Side-chain swaps in a nanobody against a toxin-antitoxin protein

The target was the cytotoxic translational repressor of a toxin-antitoxin stability system.

Target sequence: MNNLYKLVPTRRFIKQLKKLDRYTQKLITNYLQTNVLEDPRRHGKALVGNRVGQWRYRIGNYRVIVQIVDDELVVATLEVGHRRDIY

Starting nanobody, numbered sequentially along the chain: EVQLVESGGGLVQPGRSLTLSCAASGFLVMLIAIGWYRQAPGKQRELVAAIVNDETKYADSVKGRFTISRDNAKNSIYLQMNSLRPEDTALYYCALNLRVKLSSDPGAWDYWGQGTQVTVSS

Modelled complex:
Amino acid sequence: MNNLYKLVPTRRFIKQLKKLDRYTQKLITNYLQTNVLEDPRRHGKALVGNRVGQWRYRIGNYRVIVQIVDDELVVATLEVGHRRDIY
Amino acid sequence: EVQLVESGGGLVQPGRSLTLSCAASGFLVMLIAIGWYRQAPGKQRELVAAIVNDETKYADSVKGRFTISRDNAKNSIYLQMNSLRPEDTALYYCALNLRVKLSSDPGAWDYWGQGTQVTVSS
Repeated sequence: MNNLYKLVPTRRFIKQLKKLDRYTQKLITNYLQTNVLEDPRRHGKALVGNRVGQWRYRIGNYRVIVQIVDDELVVATLEVGHRRDIY
Repeated sequence: EVQLVESGGGLVQPGRSLTLSCAASGFLVMLIAIGWYRQAPGKQRELVAAIVNDETKYADSVKGRFTISRDNAKNSIYLQMNSLRPEDTALYYCALNLRVKLSSDPGAWDYWGQGTQVTVSS
């Protein structure tokens, strides 16, 4: 498996992820590792306006917001939470 | 900032066991590929064991004797080394890569620790 993109979590993302139960943490982590770093835009949905370059993924009732930085080949994970709490 | 701190090295007799630890900070070990390399004097650095998610990879020379494990709560990985041999003598490094791949190419790994010495003397 050759991933072109590096996974770079923000401090905010880490804090939010740690608040989730262990099963959910593993589900989200597995999704990011297997579905995002191969092709960040294959799944999920582009955000628009002032959030251009940001992308949202749906993992069950949870959402992950990332910044895709093609120049650096980086997926910066910005936020994670229940869909009621974020987009 | 990412830091990797190895510990647990020492001098042991052949046939004995040793456990190495690597404490990570600045990054979550559950999110990346992380593992152990070793380098004996005059030799190239070689992959010993690595883990990503639930997948592991081992060098042929250590299969059945060494086990890598991960403790996400302590943000650490371990290398259990059993049936140690003199040829296992080396400086052991913890390393991680952000592309989340199990690679034996040292150039694919983004961050390295300072290393911990393991000496197996007969």

All structures here were computed, so every effect on binding is a prediction rather than a measurement.

The first variant carried L98I and V100Y, and predicted binding dropped sharply. In the binder's CDR3 loop, L98 had rested against target K6 and shared a backbone hydrogen bond with target L7, while V100 met target Q33 and L37. No reliable complex emerged, perhaps because branched isoleucine or bulky tyrosine fitted poorly. The starting sequence remained the working design.

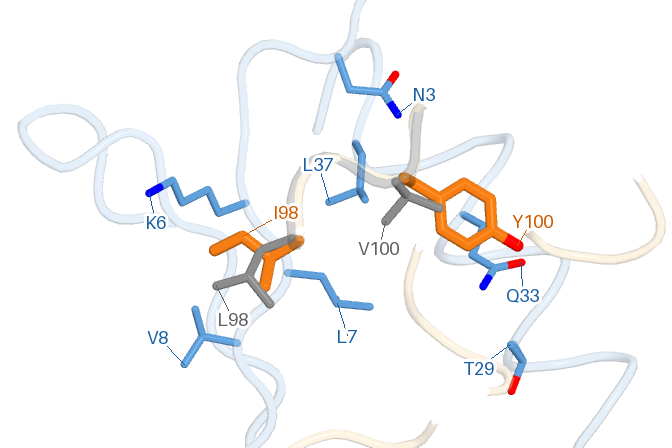
L98I and V100Y overlaid on the earlier pose near target K6, L7, Q33 and L37, with old side chains gray, new ones orange and target residues blue. Throughout, dashed lines are the polar contacts of just the one model drawn; a bond that most other predictions lack is treated as absent in the text.

Following D54E and E55G in CDR2, the binder was predicted to hold more tightly. D54 had formed a salt bridge with target K26, whereas the longer glutamate lay against target N30. Position 55 made no lasting contact either way, and binder L28 gained contact with target K18. Neither swap could be credited alone, and both entered the working design.

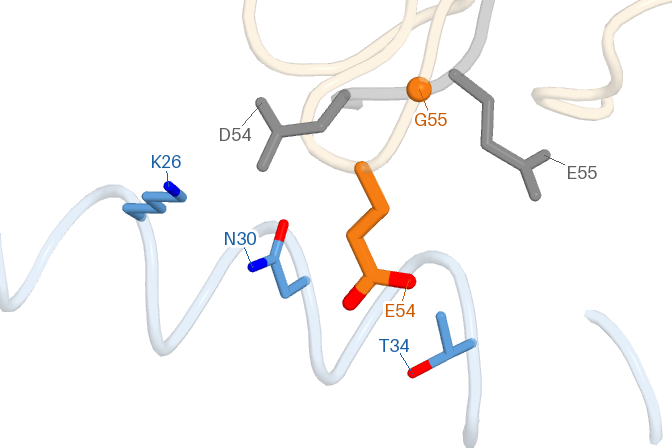
D54E and E55G beside target K26, N30 and T34.

L98Q with V100H was expected to lower affinity greatly, and was discarded. The binder could not be placed with confidence, suggesting that polar side chains were poor substitutes for the aliphatic packing against target K6, Q33 and L37.

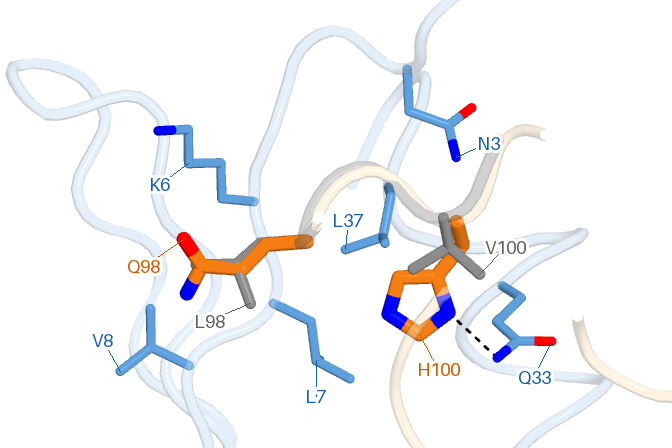
L98Q and V100H near target K6, L7, Q33 and L37.

All told, the R99D and V100W variant bound far more weakly in the model, with no dependable pose. Binder R99 had touched target N3 and K6 despite sharing the lysine's positive charge. Aspartate removed that repulsion, but its shorter reach or the tryptophan's bulk may have cost more.

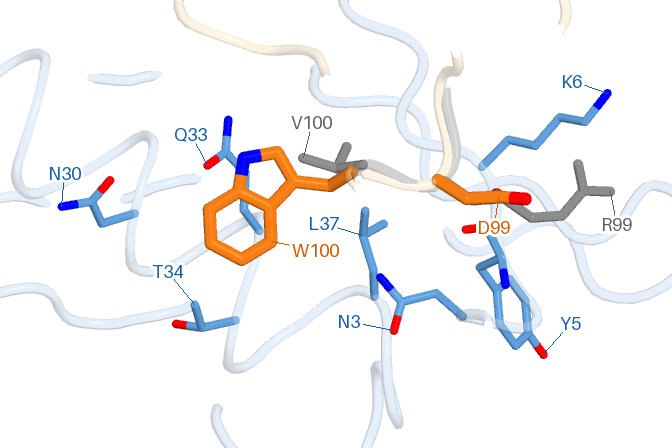
R99D and V100W overlaid on the earlier pose near target N3, K6, Q33 and L37.

With L28F and R99A, computed binding fell steeply, and the binder's position became uncertain. Alanine lacked the long chain that had lain along target N3 and K6, and phenylalanine may have been awkward where leucine met target I14 and K18.

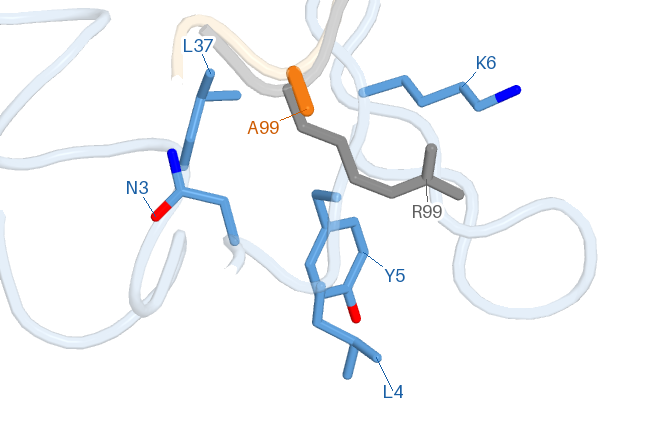
R99A overlaid on the earlier pose near target N3, Y5 and K6.

After F27Y and M30H in CDR1, the binder was predicted to hold less tightly. Either ring at 27 touched target P9. M30 had packed against target Q25 and T29, while histidine hydrogen-bonded to Q25 and kept the backbone bond to target Q33. Flexible, nonpolar packing may suit this helix better, and neither swap was kept.

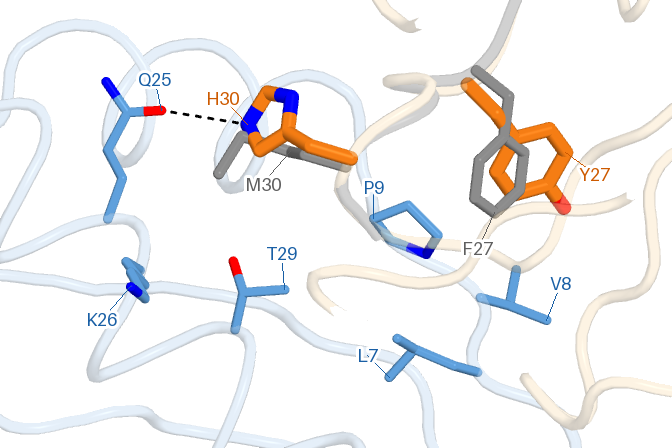
F27Y and M30H beside target P9, Q25 and T29.

L98K with K101R was expected to weaken affinity severely, and gave no trustworthy complex. Arginine preserved the charge of binder K101, which had touched target N3. Lysine at 98 was the likelier culprit, since it would bring a positive charge beside target K6.

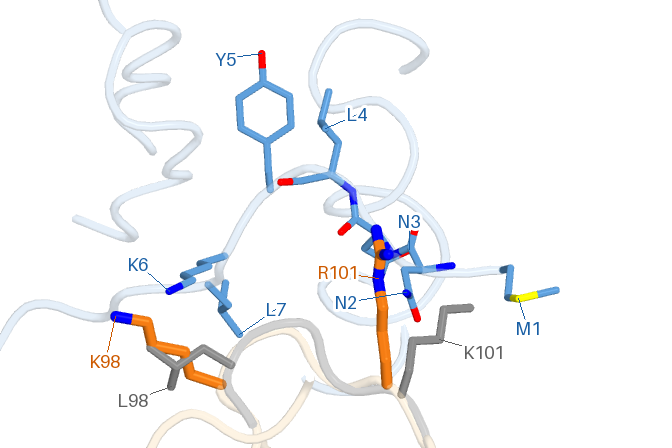
L98K and K101R overlaid on the earlier pose near target N3, K6 and L7.

The L31D and R99M variant bound much more weakly in the model and found no settled position. Binder L31 had nestled among target L7, P9 and T29, a largely nonpolar patch where burying a carboxylate would be costly. Losing the arginine may also have mattered.

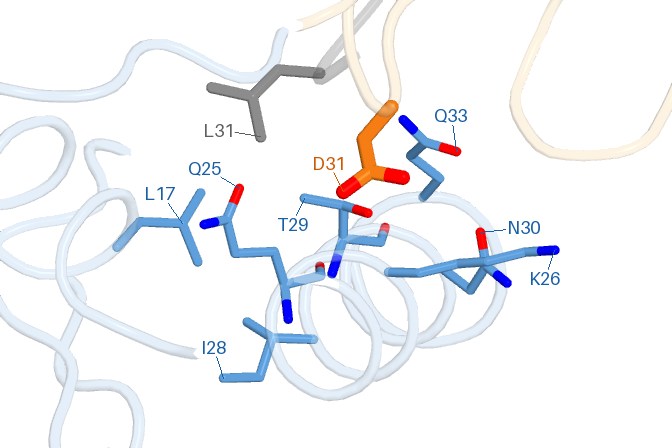
L31D overlaid on the earlier pose near target Q25, T29 and Q33.

Next came I32F and L98M, and predicted binding rose sharply. I32 had only grazed target Q33, but phenylalanine reached target L7 and P9, plausibly covering that nonpolar patch better, although binder F27 lost its contact with P9. Methionine kept the leucine's contacts and added target V8, while binder K101 gained target N2. Both swaps joined the working design.

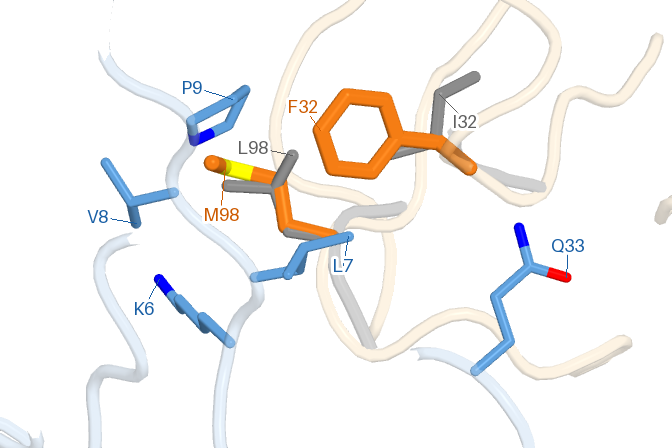
I32F and L98M beside target K6, L7, V8 and P9.

Following E54H and M98D, the binder was predicted to hold far less tightly, with no convincing pose. E54 had by then only brushed target K26, so the loss of methionine's packing on target K6 and V8 seemed the larger change, despite aspartate's complementary charge.

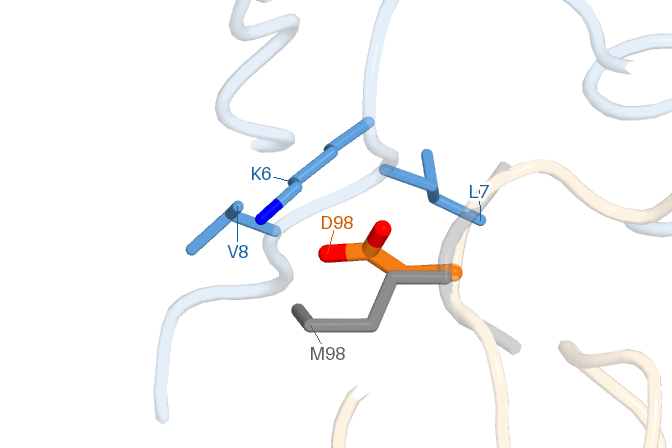
M98D overlaid on the earlier pose near target K6, L7 and V8.

I34M with M98L was expected to raise affinity, and both were carried forward. The restored leucine kept target K6 and the backbone bond to target L7 but gave up V8, and binder K101 lost touch with target M1. Position 34 had no persistent contact before or after, so the contacts did not explain the gain.

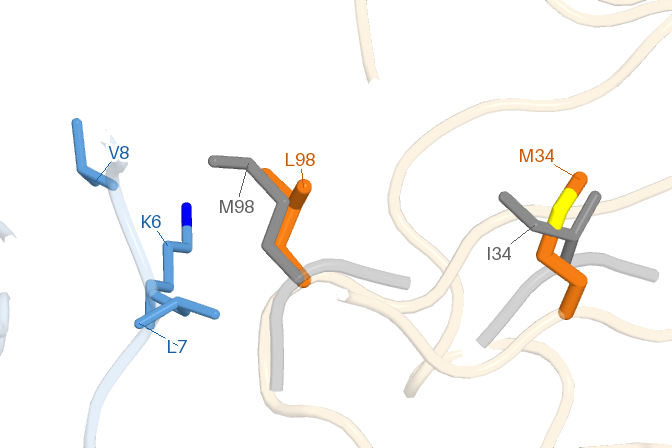
I34M and M98L with target K6, L7 and V8.

Overall, the R99T and S103V variant bound far more weakly in the model. R99 had spanned target N2, N3, Y5 and K6, whereas threonine reached only L4 and K6. Position 103 lost a faint touch on target M1. Binder K101 found target L4 and a salt bridge with target E38, but both it and binder N97 let go of target N2, apparently a poor exchange.

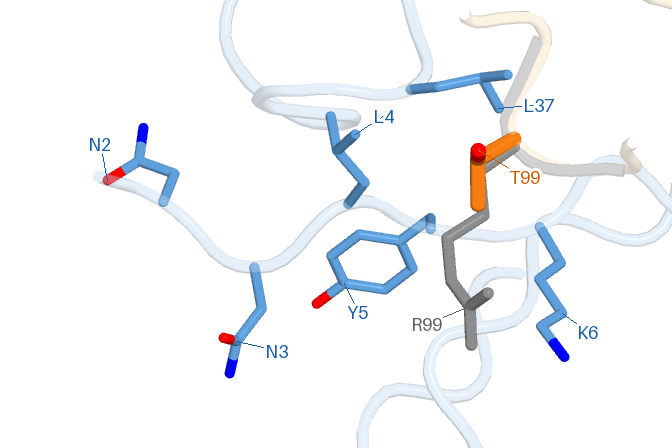
R99T beside target N2, N3, L4, Y5 and K6.

When K101T and S103G were tried, computed binding dropped steeply. K101 had lain against target N2 and N3, but the shorter threonine scarcely reached N3, and glycine at 103 made no stable contact. Binder N97 and R99 also lost target N2, suggesting that these contacts depended on one another.

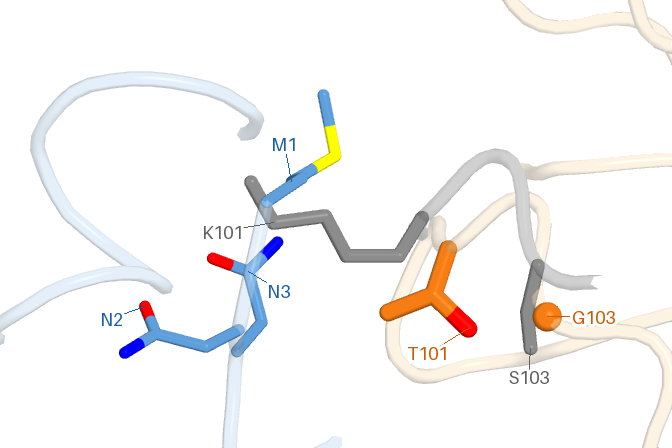
K101T and S103G near target M1, N2 and N3.

After R99G and K101T, the predicted hold was far looser, and no reliable arrangement remained. The swaps removed two long side chains that had lined the target's N-terminal segment, and glycine may also have made CDR3 too flexible.

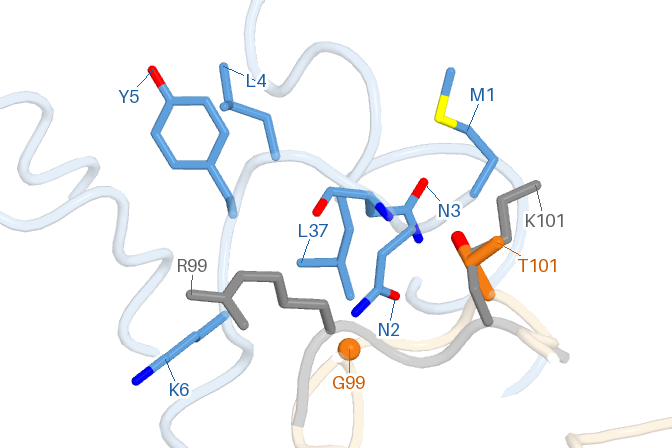
R99G and K101T overlaid on the earlier pose near target N2, N3, Y5 and K6.

V52A with D110K was expected to cut affinity heavily, and left the pose unresolved. V52 had only skimmed target Q33, as D110 had target K6, so lost contacts explained little. Lysine at 110 might have repelled target K6, or alanine might have left CDR2 less well supported.

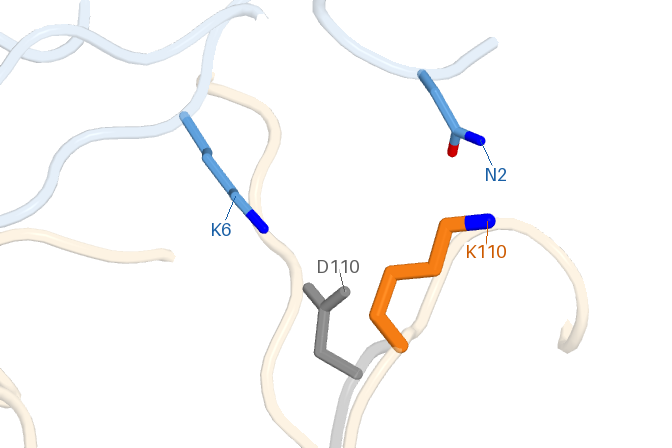
D110K near target N2 and K6.

In sum, the N53D and D110G variant bound much more weakly in the model, without a credible pose. N53 had hydrogen-bonded to target T29 and N30 and, through a backbone bond, to Q33. Aspartate has a similar shape but lacks the amide's hydrogen-bond donor, a possible cause alongside the charge lost at 110.

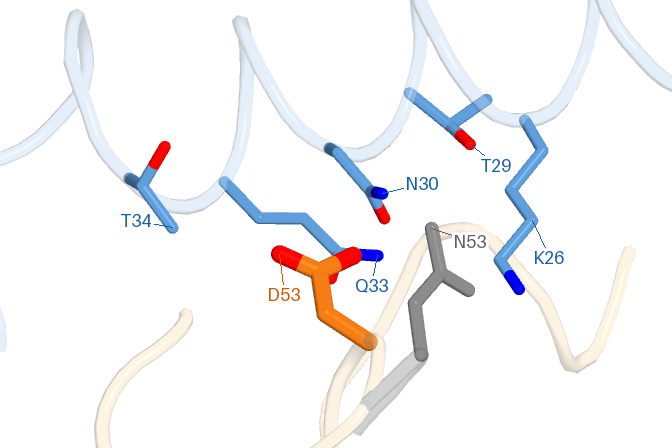
N53D overlaid on the earlier pose near target T29, N30 and Q33.

With F32N and K101R, predicted binding fell sharply. The small, polar asparagine made only glancing contact with target L7 and Q33, and the return of binder F27 to target P9 apparently could not make up for the missing ring. Arginine at 101 kept target N3, but binder positions 97, 99 and 101 all lost target N2.

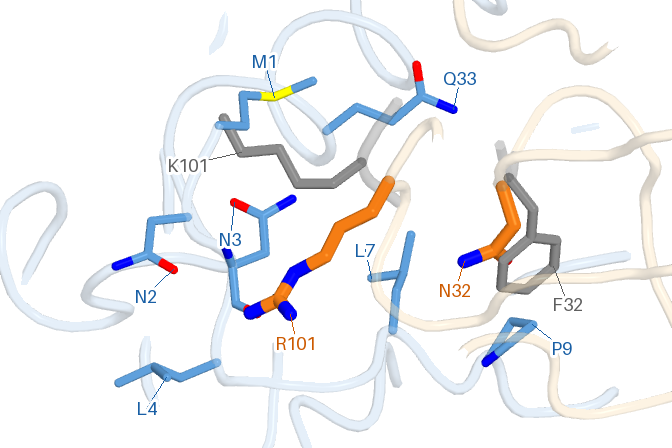
F32N and K101R near target N2, N3, L7 and P9.

Following F32M and N53S, the binder was predicted to hold much less tightly. Methionine still covered target L7 and P9, but the shorter serine lost the asparagine's hydrogen bonds and hardly met target Q33. Binder N97 and R99 again released target N2. The missing bonds offered a likely reason, though neither swap was tested alone.

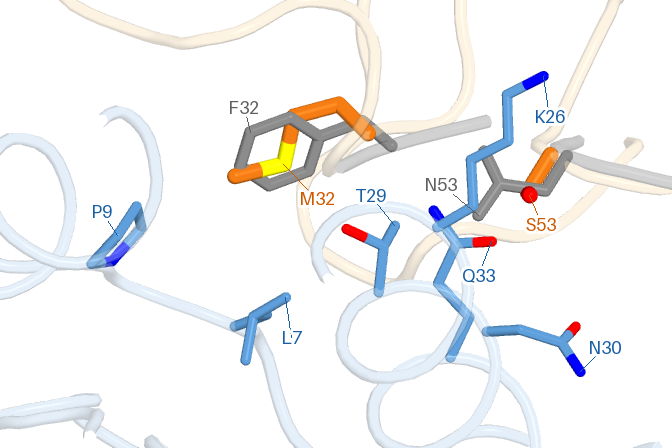
F32M and N53S near target L7, P9, T29, N30 and Q33.

The best design overall carried I32F, I34M, D54E and E55G. It had a confidently modelled interface and was predicted to bind far better than the starting nanobody.

Final sequence: EVQLVESGGGLVQPGRSLTLSCAASGFLVMLFAMGWYRQAPGKQRELVAAIVNEGTKYADSVKGRFTISRDNAKNSIYLQMNSLRPEDTALYYCALNLRVKLSSDPGAWDYWGQGTQVTVSS

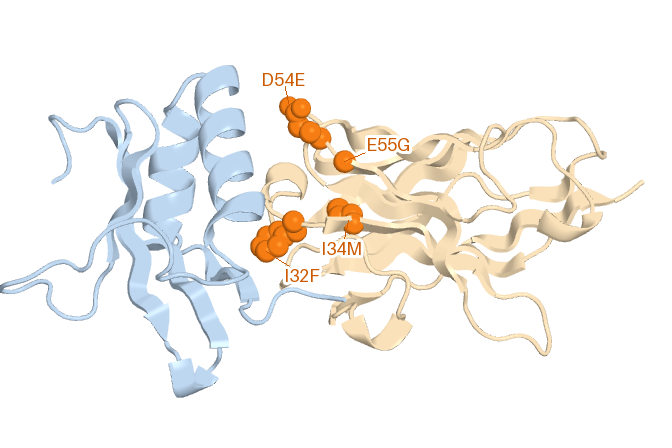
The final complex, with the target pale blue, the binder pale orange and side chains that differ from the start as orange spheres.

The predictions favored a binder that covered target L7 and P9 with nonpolar side chains, leucine at 31 and phenylalanine at 32. Along the target helix from Q25 to Q33, they favored methionine at 30 for packing and asparagine at 53 for hydrogen bonds, with glutamate at 54 forming a salt bridge to target K26 in the final model. In CDR3, they favored leucine or methionine at 98 against the target strand, a compact valine at 100 against target Q33 and L37, and the long R99 and K101, which joined N97 in holding the target's N-terminus.

Because swaps came in pairs, each single preference remains an inference. With that caution, the predictions argued against polar or charged residues at binder positions 31, 32 and 98, rings at 30 and 100, shorter side chains at 99 and 101, and giving up the amide at 53 or the acid at 110.